# Reshaping a nanobody against 7,8-dihydroneopterin aldolase

Let's begin with the starting design, a 123-residue nanobody that had no reliably predicted way of sitting on its target, the folate-pathway enzyme 7,8-dihydroneopterin aldolase. Every structure and binding outcome here was computed rather than measured.

The nanobody we started from: QVQLVETGGGLVQAGGSLRLSCAASGSTISNYAMGWFRQAPGKEREFVATIWAYTNLPYYADSVKGRFTISRDNGKNMVYLQMHSLKPEDTAIYYCAAEKVEYRSSRRGPVYWGQGTQVTVSS

The target: MEIRVEGLEIYAHHGATAEERATGGRYVLDVVLFVSACRAGETDALADTIDYGAVVGRVVEVVRGDSYRLLERLATVVAEDLLARFPVDRVWVRVAKPQPPLDAVVAAAAVTVELTRPLT

Predicted starting complex, target first:
């Protein structure tokens, strides 16, 4: 089973330069949580599913908490946090920065991380 | 490849405390997820705790949550398990484990195990 949060927009303070971090920017996240044993389809019980509202809340807290220089680090931190806090087997996280501050004009710079729960 | 050696096991009374240490060698553990497992006589090895490579976020089995704390010191290449409020059912051989984390793939990296250290909780 997959649980998806798509197009989550967060204003946050990340980037390689101090000026970029001080100014902040818009970030768009997509998250997929993979659950191999979810009984909610059988039981219709909230205790048997992942509350996607709670997932959104954690992602917002992580993205707005500490400041990171690299999109790769931000995506990694989000992925590890979700695996640590939710009973899921694997996560996929995409972090996009629209209109990044580059010498070229691009629509977005984005990174993707996929993590499986270790030591299982 | 990494080698793991556990220390700090022993005999302790119920309600007591004990700290396990795991010394890693052969490779730095900075990009490894580290964990503790245990095996009681006649039972399968069970998960106790894991600590993540980069965030250092821990997660625990329900049976130890609130009583055990996992931590790591990458500078010393060490992992710890602080155990409080010990119960007779915590009696087991405790194993340190390391898994290299694959952030760009769903494939699992290799897992390395220590030799184990005995923890015995008497009533």
């Amino acid at each position: 089973m997959e649980i998806r949060v798509e197009g989550l927009e967060i204003y946050a303070h990340h980037g390689a330069t101090a000026e970029e971090r001080a100014t902040g920017g818009r970030y768009v996240l997509d998250v997929v949580l993979f659950v191999s044993a979810c009984r909610a389809g059988e039981t219709d019980a909230l205790a048997d599913t992942i509350d996607y509202g709670a997932v959104v809340g954690r992602v917002v807290e992580v993205v707005r908490g500490d400041s990171y220089r690299l999109l790769e680090r931000l995506a990694t931190v989000v992925a590890e946090d979700l695996l640590a806090r939710f009973p899921v087997d694997r996560v996929w996280v995409r972090v996009a920065k629209p209109q990044p501050p580059l010498d070229a004009v691009v629509a977005a710079a984005a990174v993707t991380v996929e993590l499986t729960r270790p030591l299982t | 490849q990494v080698q793991l050696v556990e220390t700090g096991g022993g005999l302790v009374q119920a309600g007591g405390s004990l700290r396990l240490s795991c010394a890693a060698s052969g490779s730095t553990i900075s990009n490894y997820a580290m964990g503790w497992f245990r095996q009681a006589p006649g039972k399968e090895r069970e998960f106790v705790a894991t600590i993540w490579a980069y965030t250092n976020l821990p997660y625990y089995a329900d049976s130890v949550k609130g009583r055990f704390t996992i931590s790591r010191d990458n500078g010393k290449n060490m992992v710890y398990l602080q155990m409080h409020s010990l119960k007779p059912e915590d009696t087991a051989i405790y194993y340190c484990a390391a898994e290299k984390v694959e952030y760009r793939s769903s494939r699992r990296g290799p897992v390395y195990w220590g030799q184990g250290t005995q923890v015995t909780v008497s009533s």

Numbering runs sequentially along each chain, without an antibody scheme. Each trial changed the best design so far, which we'll call the parent.

## 1. V111I

With V111I, the nanobody was likely a better binder than the starting design. It now took up a defined position, with I111, in its CDR3 loop, resting against target L119. Isoleucine against leucine is a natural hydrophobic pairing, though that contact alone may not explain why the pose settled. This variant became the parent.

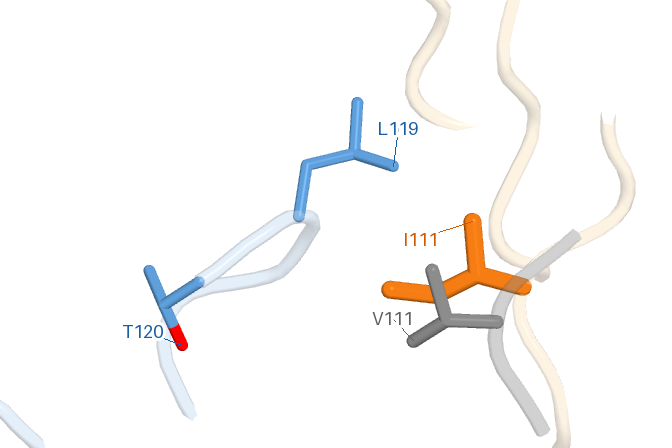
V111I near target L119 and T120, with the old side chain in gray, the new in orange and target residues in blue. Here and below, any dashes link polar atoms that lie close in one sampled model; the description keeps to bonds found in a majority of the models.

## 2. Y103V and R104Y

Next, CDR3 received two changes, Y103V and R104Y, and the predicted outcome was an improvement. Binder Y103 had lain against target E72 and V113, whereas the smaller valine met helix residue T76. Binder R104 had lacked a steady partner, and its replacement tyrosine reached target E72. Both positions now had something to touch, but we can't credit either change alone. Both were carried forward.

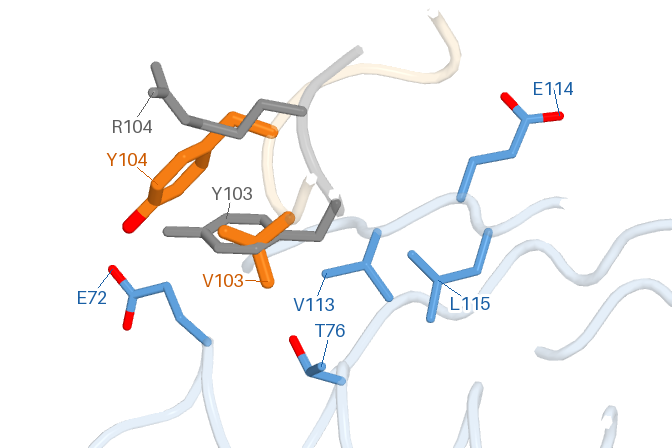
Y103V and R104Y with target E72, T76, V113, E114 and L115.

## 3. E102T

The E102T variant, built from that parent, was predicted to be neither stronger nor weaker. Glutamate and threonine alike only grazed target E114 and L115, which suggests that little depended on charge or length at this CDR3 position. The parent stayed.

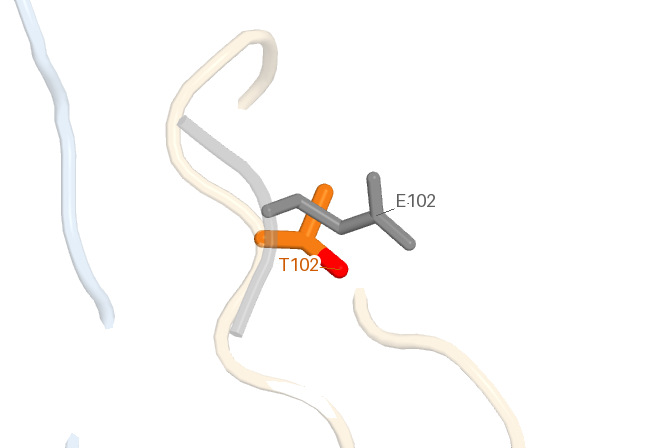
E102T, with no target residue near enough to be drawn.

## 4. M34W and Y54K

The binder with M34W and Y54K underperformed the parent in the prediction, and it no longer had a dependable placement. Binder M34, in CDR1, had only brushed target L119. Binder Y54, in CDR2, had leaned on the target's helical R73, T76 and E80, with a backbone hydrogen bond to E80.

Lysine may have been unwelcome beside the target's positive R73, or tryptophan may have crowded the nanobody's interior. We can't separate the two, and neither was kept.

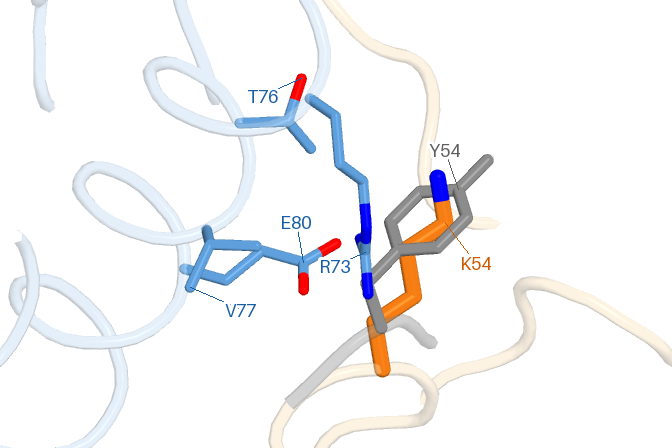
Y54K with target R73, T76, V77 and E80.

## 5. Y59W

Variant Y59W, modelled against the target, showed essentially no change in affinity. In CDR2, the tyrosine had skimmed target A84 and R117. Tryptophan pressed against both and reached F86 and P87 too. So the larger ring covered more of the target without an evident benefit, and tyrosine stayed.

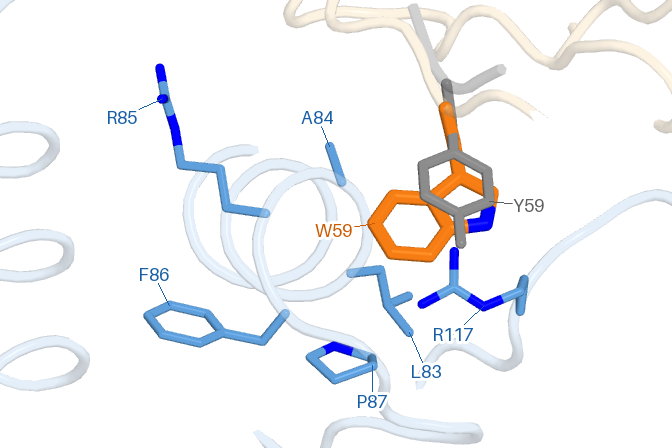
Y59W with target A84, F86, P87, R117 and their neighbors.

## 6. W52Y

With W52Y in CDR2, the nanobody was likely a far better binder than the parent. Tyrosine preserved the tryptophan's contacts with target E80, L83, A84 and P118, and added a hydrogen bond to target R117. Binder Y59 also settled against target A84.

The new bond may have helped, or a less bulky side chain may have let CDR2 sit more snugly. This became the parent.

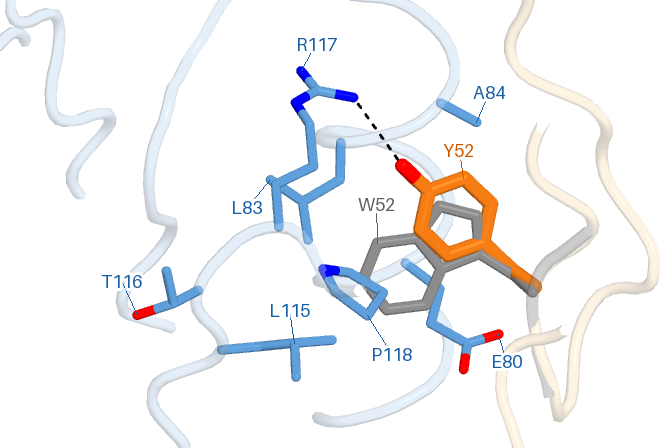
W52Y among target residues including E80, L83, A84, R117 and P118.

## 7. R108F

The next change was R108F, and the computed outcome for binding was a decline. This CDR3 arginine had rested on target T116 while hydrogen bonding to T120 and the backbone of R117. Phenylalanine kept only the contact with target T116. Its ring has no hydrogen-bond donors, which probably accounts for the loss. Arginine was retained.

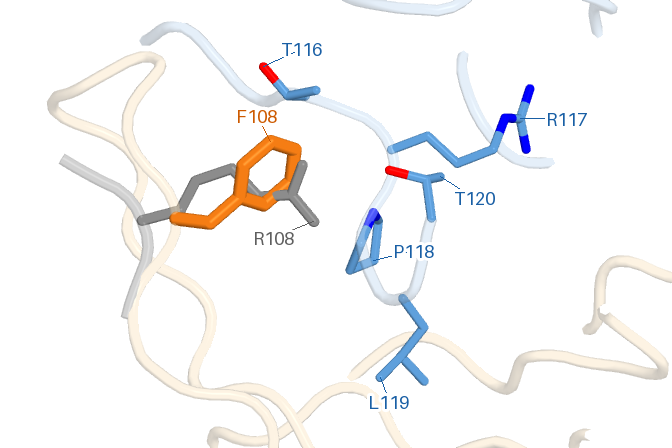
R108F beside the target stretch from T116 to T120.

## 8. A97Y and A98V

The variant carrying A97Y and A98V was predicted to bind more weakly than the parent. Both alanines, at the base of CDR3, had lightly touched target L119. The tyrosine hydrogen bonded to that residue's backbone, while the valine found no lasting contact.

The effects spread. Binder F37, F47 and Y59 gained contacts with target T120, but binder Y59, E99 and R108 lost their packing against target A84, L119 and T116, respectively. Added bulk may have rearranged the interface, though neither change can be singled out. Both were dropped.

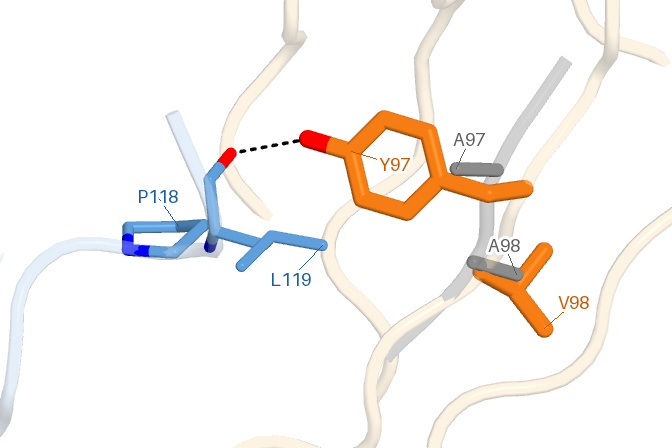
A97Y and A98V with target P118 and L119.

## 9. I111V

The binder with I111V roughly matched the parent in predicted binding. Notice that this reversed our first change, yet valine lay against target L119 just as isoleucine had. Perhaps the extra carbon mattered less once other changes supported the pose. The parent kept isoleucine.

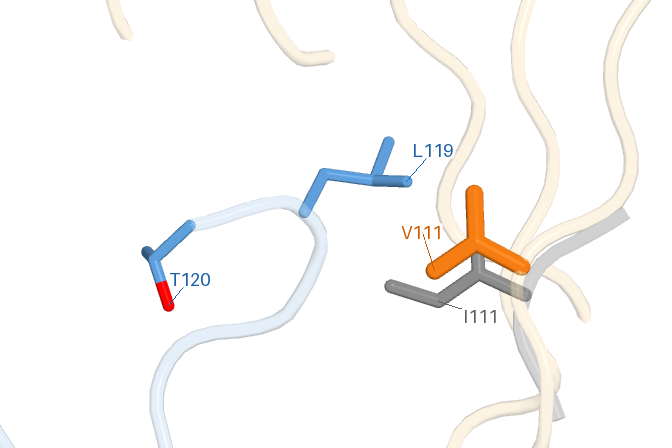
I111V with target L119 and T120.

## 10. L57F

Variant L57F showed a loss in computed affinity. The CDR2 leucine had fitted against target D81, A84 and R85, and phenylalanine held only the last two. Nearby, binder T55 lost its contact with target V77 and a hydrogen bond to E80, while binder Y59 came off target A84. The rigid ring plausibly nudged the loop out of place on the helix. Leucine stayed.

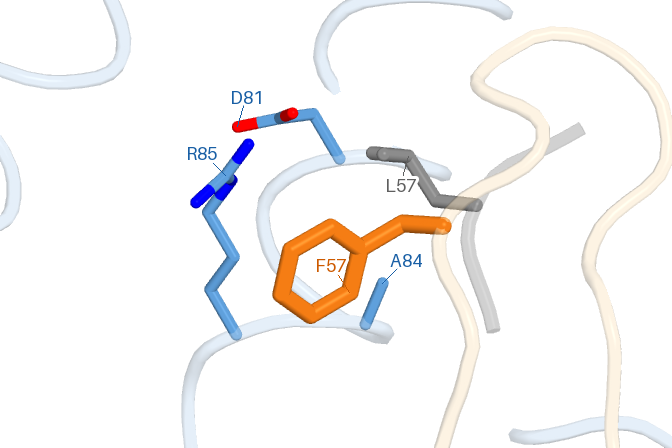
L57F with target D81, A84 and R85.

## 11. E99I

With E99I in CDR3, the nanobody was likely a far poorer binder than the parent. Isoleucine still touched target P118 and L119, but could not reproduce glutamate's hydrogen bond to the L119 backbone. Binder R108 also lost its bond to target T120, and binder Y59 its contact with target A84. Glutamate seems to have pinned the target loop in a way that hydrophobic contact could not. The change was discarded.

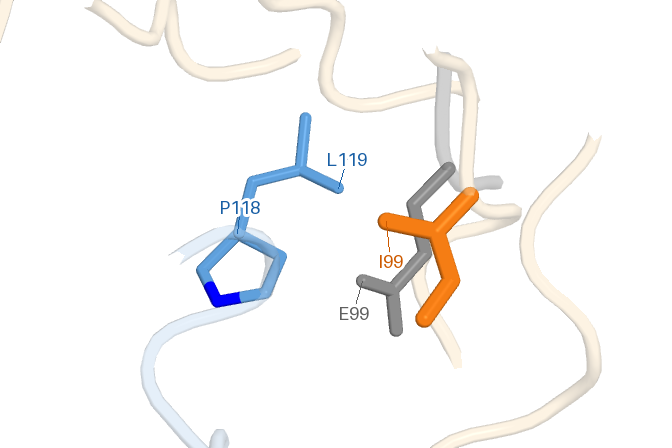
E99I with target P118 and L119.

## 12. Y54N

The binder then received Y54N, and the predicted outcome was a decline. Like tyrosine, asparagine contacted target R73, T76 and E80 and made a backbone hydrogen bond to E80. It even added side-chain bonds to target R73 and E80 and a backbone bond to R73. However, binder A53 lost its backbone bond to target E80.

Why might extra bonds not pay? Polar groups must give up water to form them, and the broad aromatic ring may have seated the loop better. Tyrosine remained.

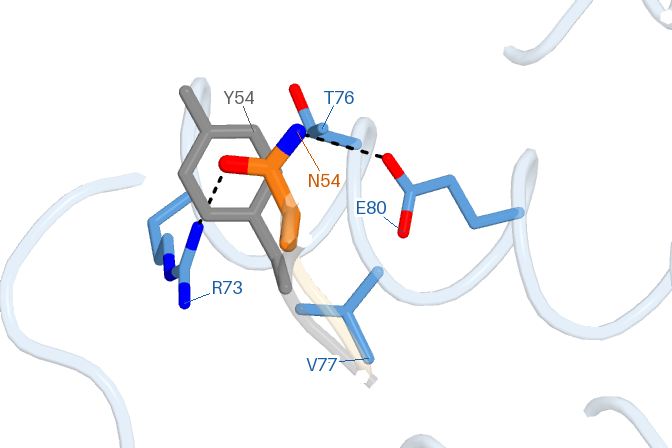
Y54N with target R73, T76, V77 and E80.

## 13. E99K

The E99K variant, built from the same parent, was predicted to be much the weaker binder. Lysine kept the contact with target P118 but lost both the packing and the backbone hydrogen bond at L119. Binder Y59 and R108 also slipped off target A84 and T116, respectively.

Neither lysine's side chain nor isoleucine's can accept a hydrogen bond, pointing to that ability as glutamate's likely contribution. The parent stood.

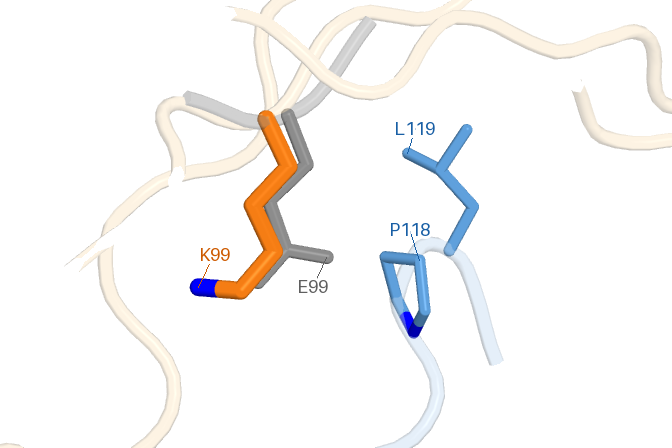
E99K with target P118 and L119.

## 14. R108L

The binder with R108L was expected to underperform the parent. Leucine made no consistent contact, giving up arginine's hold on target T116, R117 and T120. Aromatic and aliphatic replacements had now both fallen short, suggesting a need for arginine's reach and hydrogen-bond donors. This change was left behind.

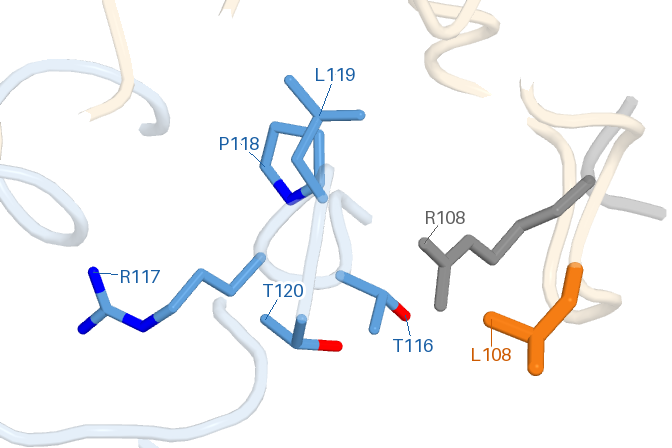
R108L beside target residues T116 through T120.

## 15. Y52L

Variant Y52L, modelled against the target, showed a gain in affinity. Leucine stayed against target E80, A84 and P118, but gave up the L83 contact and the hydrogen bond to R117. Meanwhile, binder Y59 formed its own bond to target R117, and binder Y54 gained a backbone bond to target R73.

So the hydroxyl of binder Y52 was dispensable. From tryptophan to tyrosine to leucine, a shrinking side chain plausibly gave its neighbors room to engage. The change was kept.

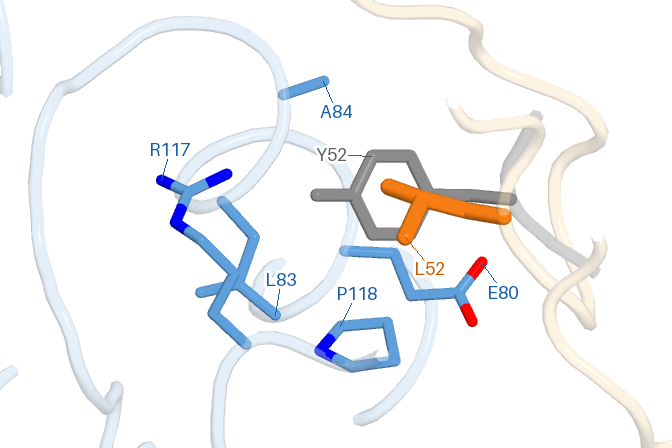
Y52L with target E80, L83, A84, R117 and P118.

## The resulting design and what the target favors

The design from trial 15 was the best overall, carrying W52L, Y103V, R104Y and V111I relative to the start. It was predicted to bind far better than the starting nanobody, with a confidently modelled interface.

Its sequence: QVQLVETGGGLVQAGGSLRLSCAASGSTISNYAMGWFRQAPGKEREFVATILAYTNLPYYADSVKGRFTISRDNGKNMVYLQMHSLKPEDTAIYYCAAEKVEVYSSRRGPIYWGQGTQVTVSS

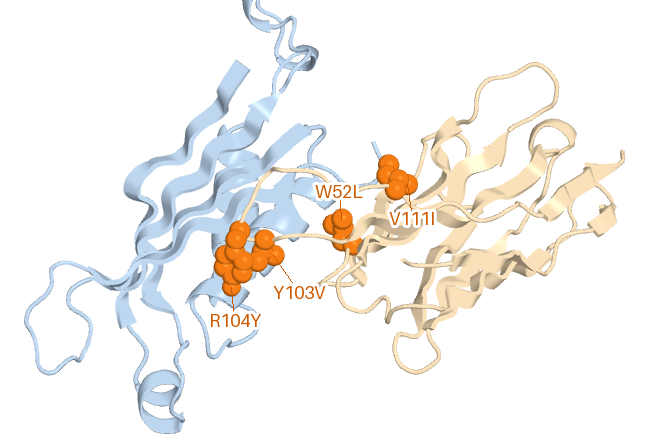
The whole final complex, with the target in pale blue, the binder in pale orange and side chains that differ from the start as orange spheres.

What, then, does this target want? The predictions favor a grip on two neighboring surfaces. Along the target helix from R73 to A84, they favor a CDR2 with a compact hydrophobic residue at 52, tyrosine at 54 and leucine at 57, while the backbone of binder residues 53 to 55 hydrogen bonds to target E80. Binder V103 adds contact with target T76 and L115.

At the target loop from R117 to T120, they favor polar anchors: above all a hydrogen-bond acceptor, glutamate, at binder position 99, and a long donor, arginine, at 108. Around these, binder A33 meets target P118, binder Y59 bonds to target R117, and binder F37 and a branched hydrophobic residue at 111 meet target L119.

The predictions argue against hydrophobic replacements for either anchor, a positive charge at binder position 99, and bulky rings at 52 or 57. They also disfavor enlarging binder positions 97 and 98 together, or trading the ring at 54 for a small polar side chain, even one that makes more hydrogen bonds.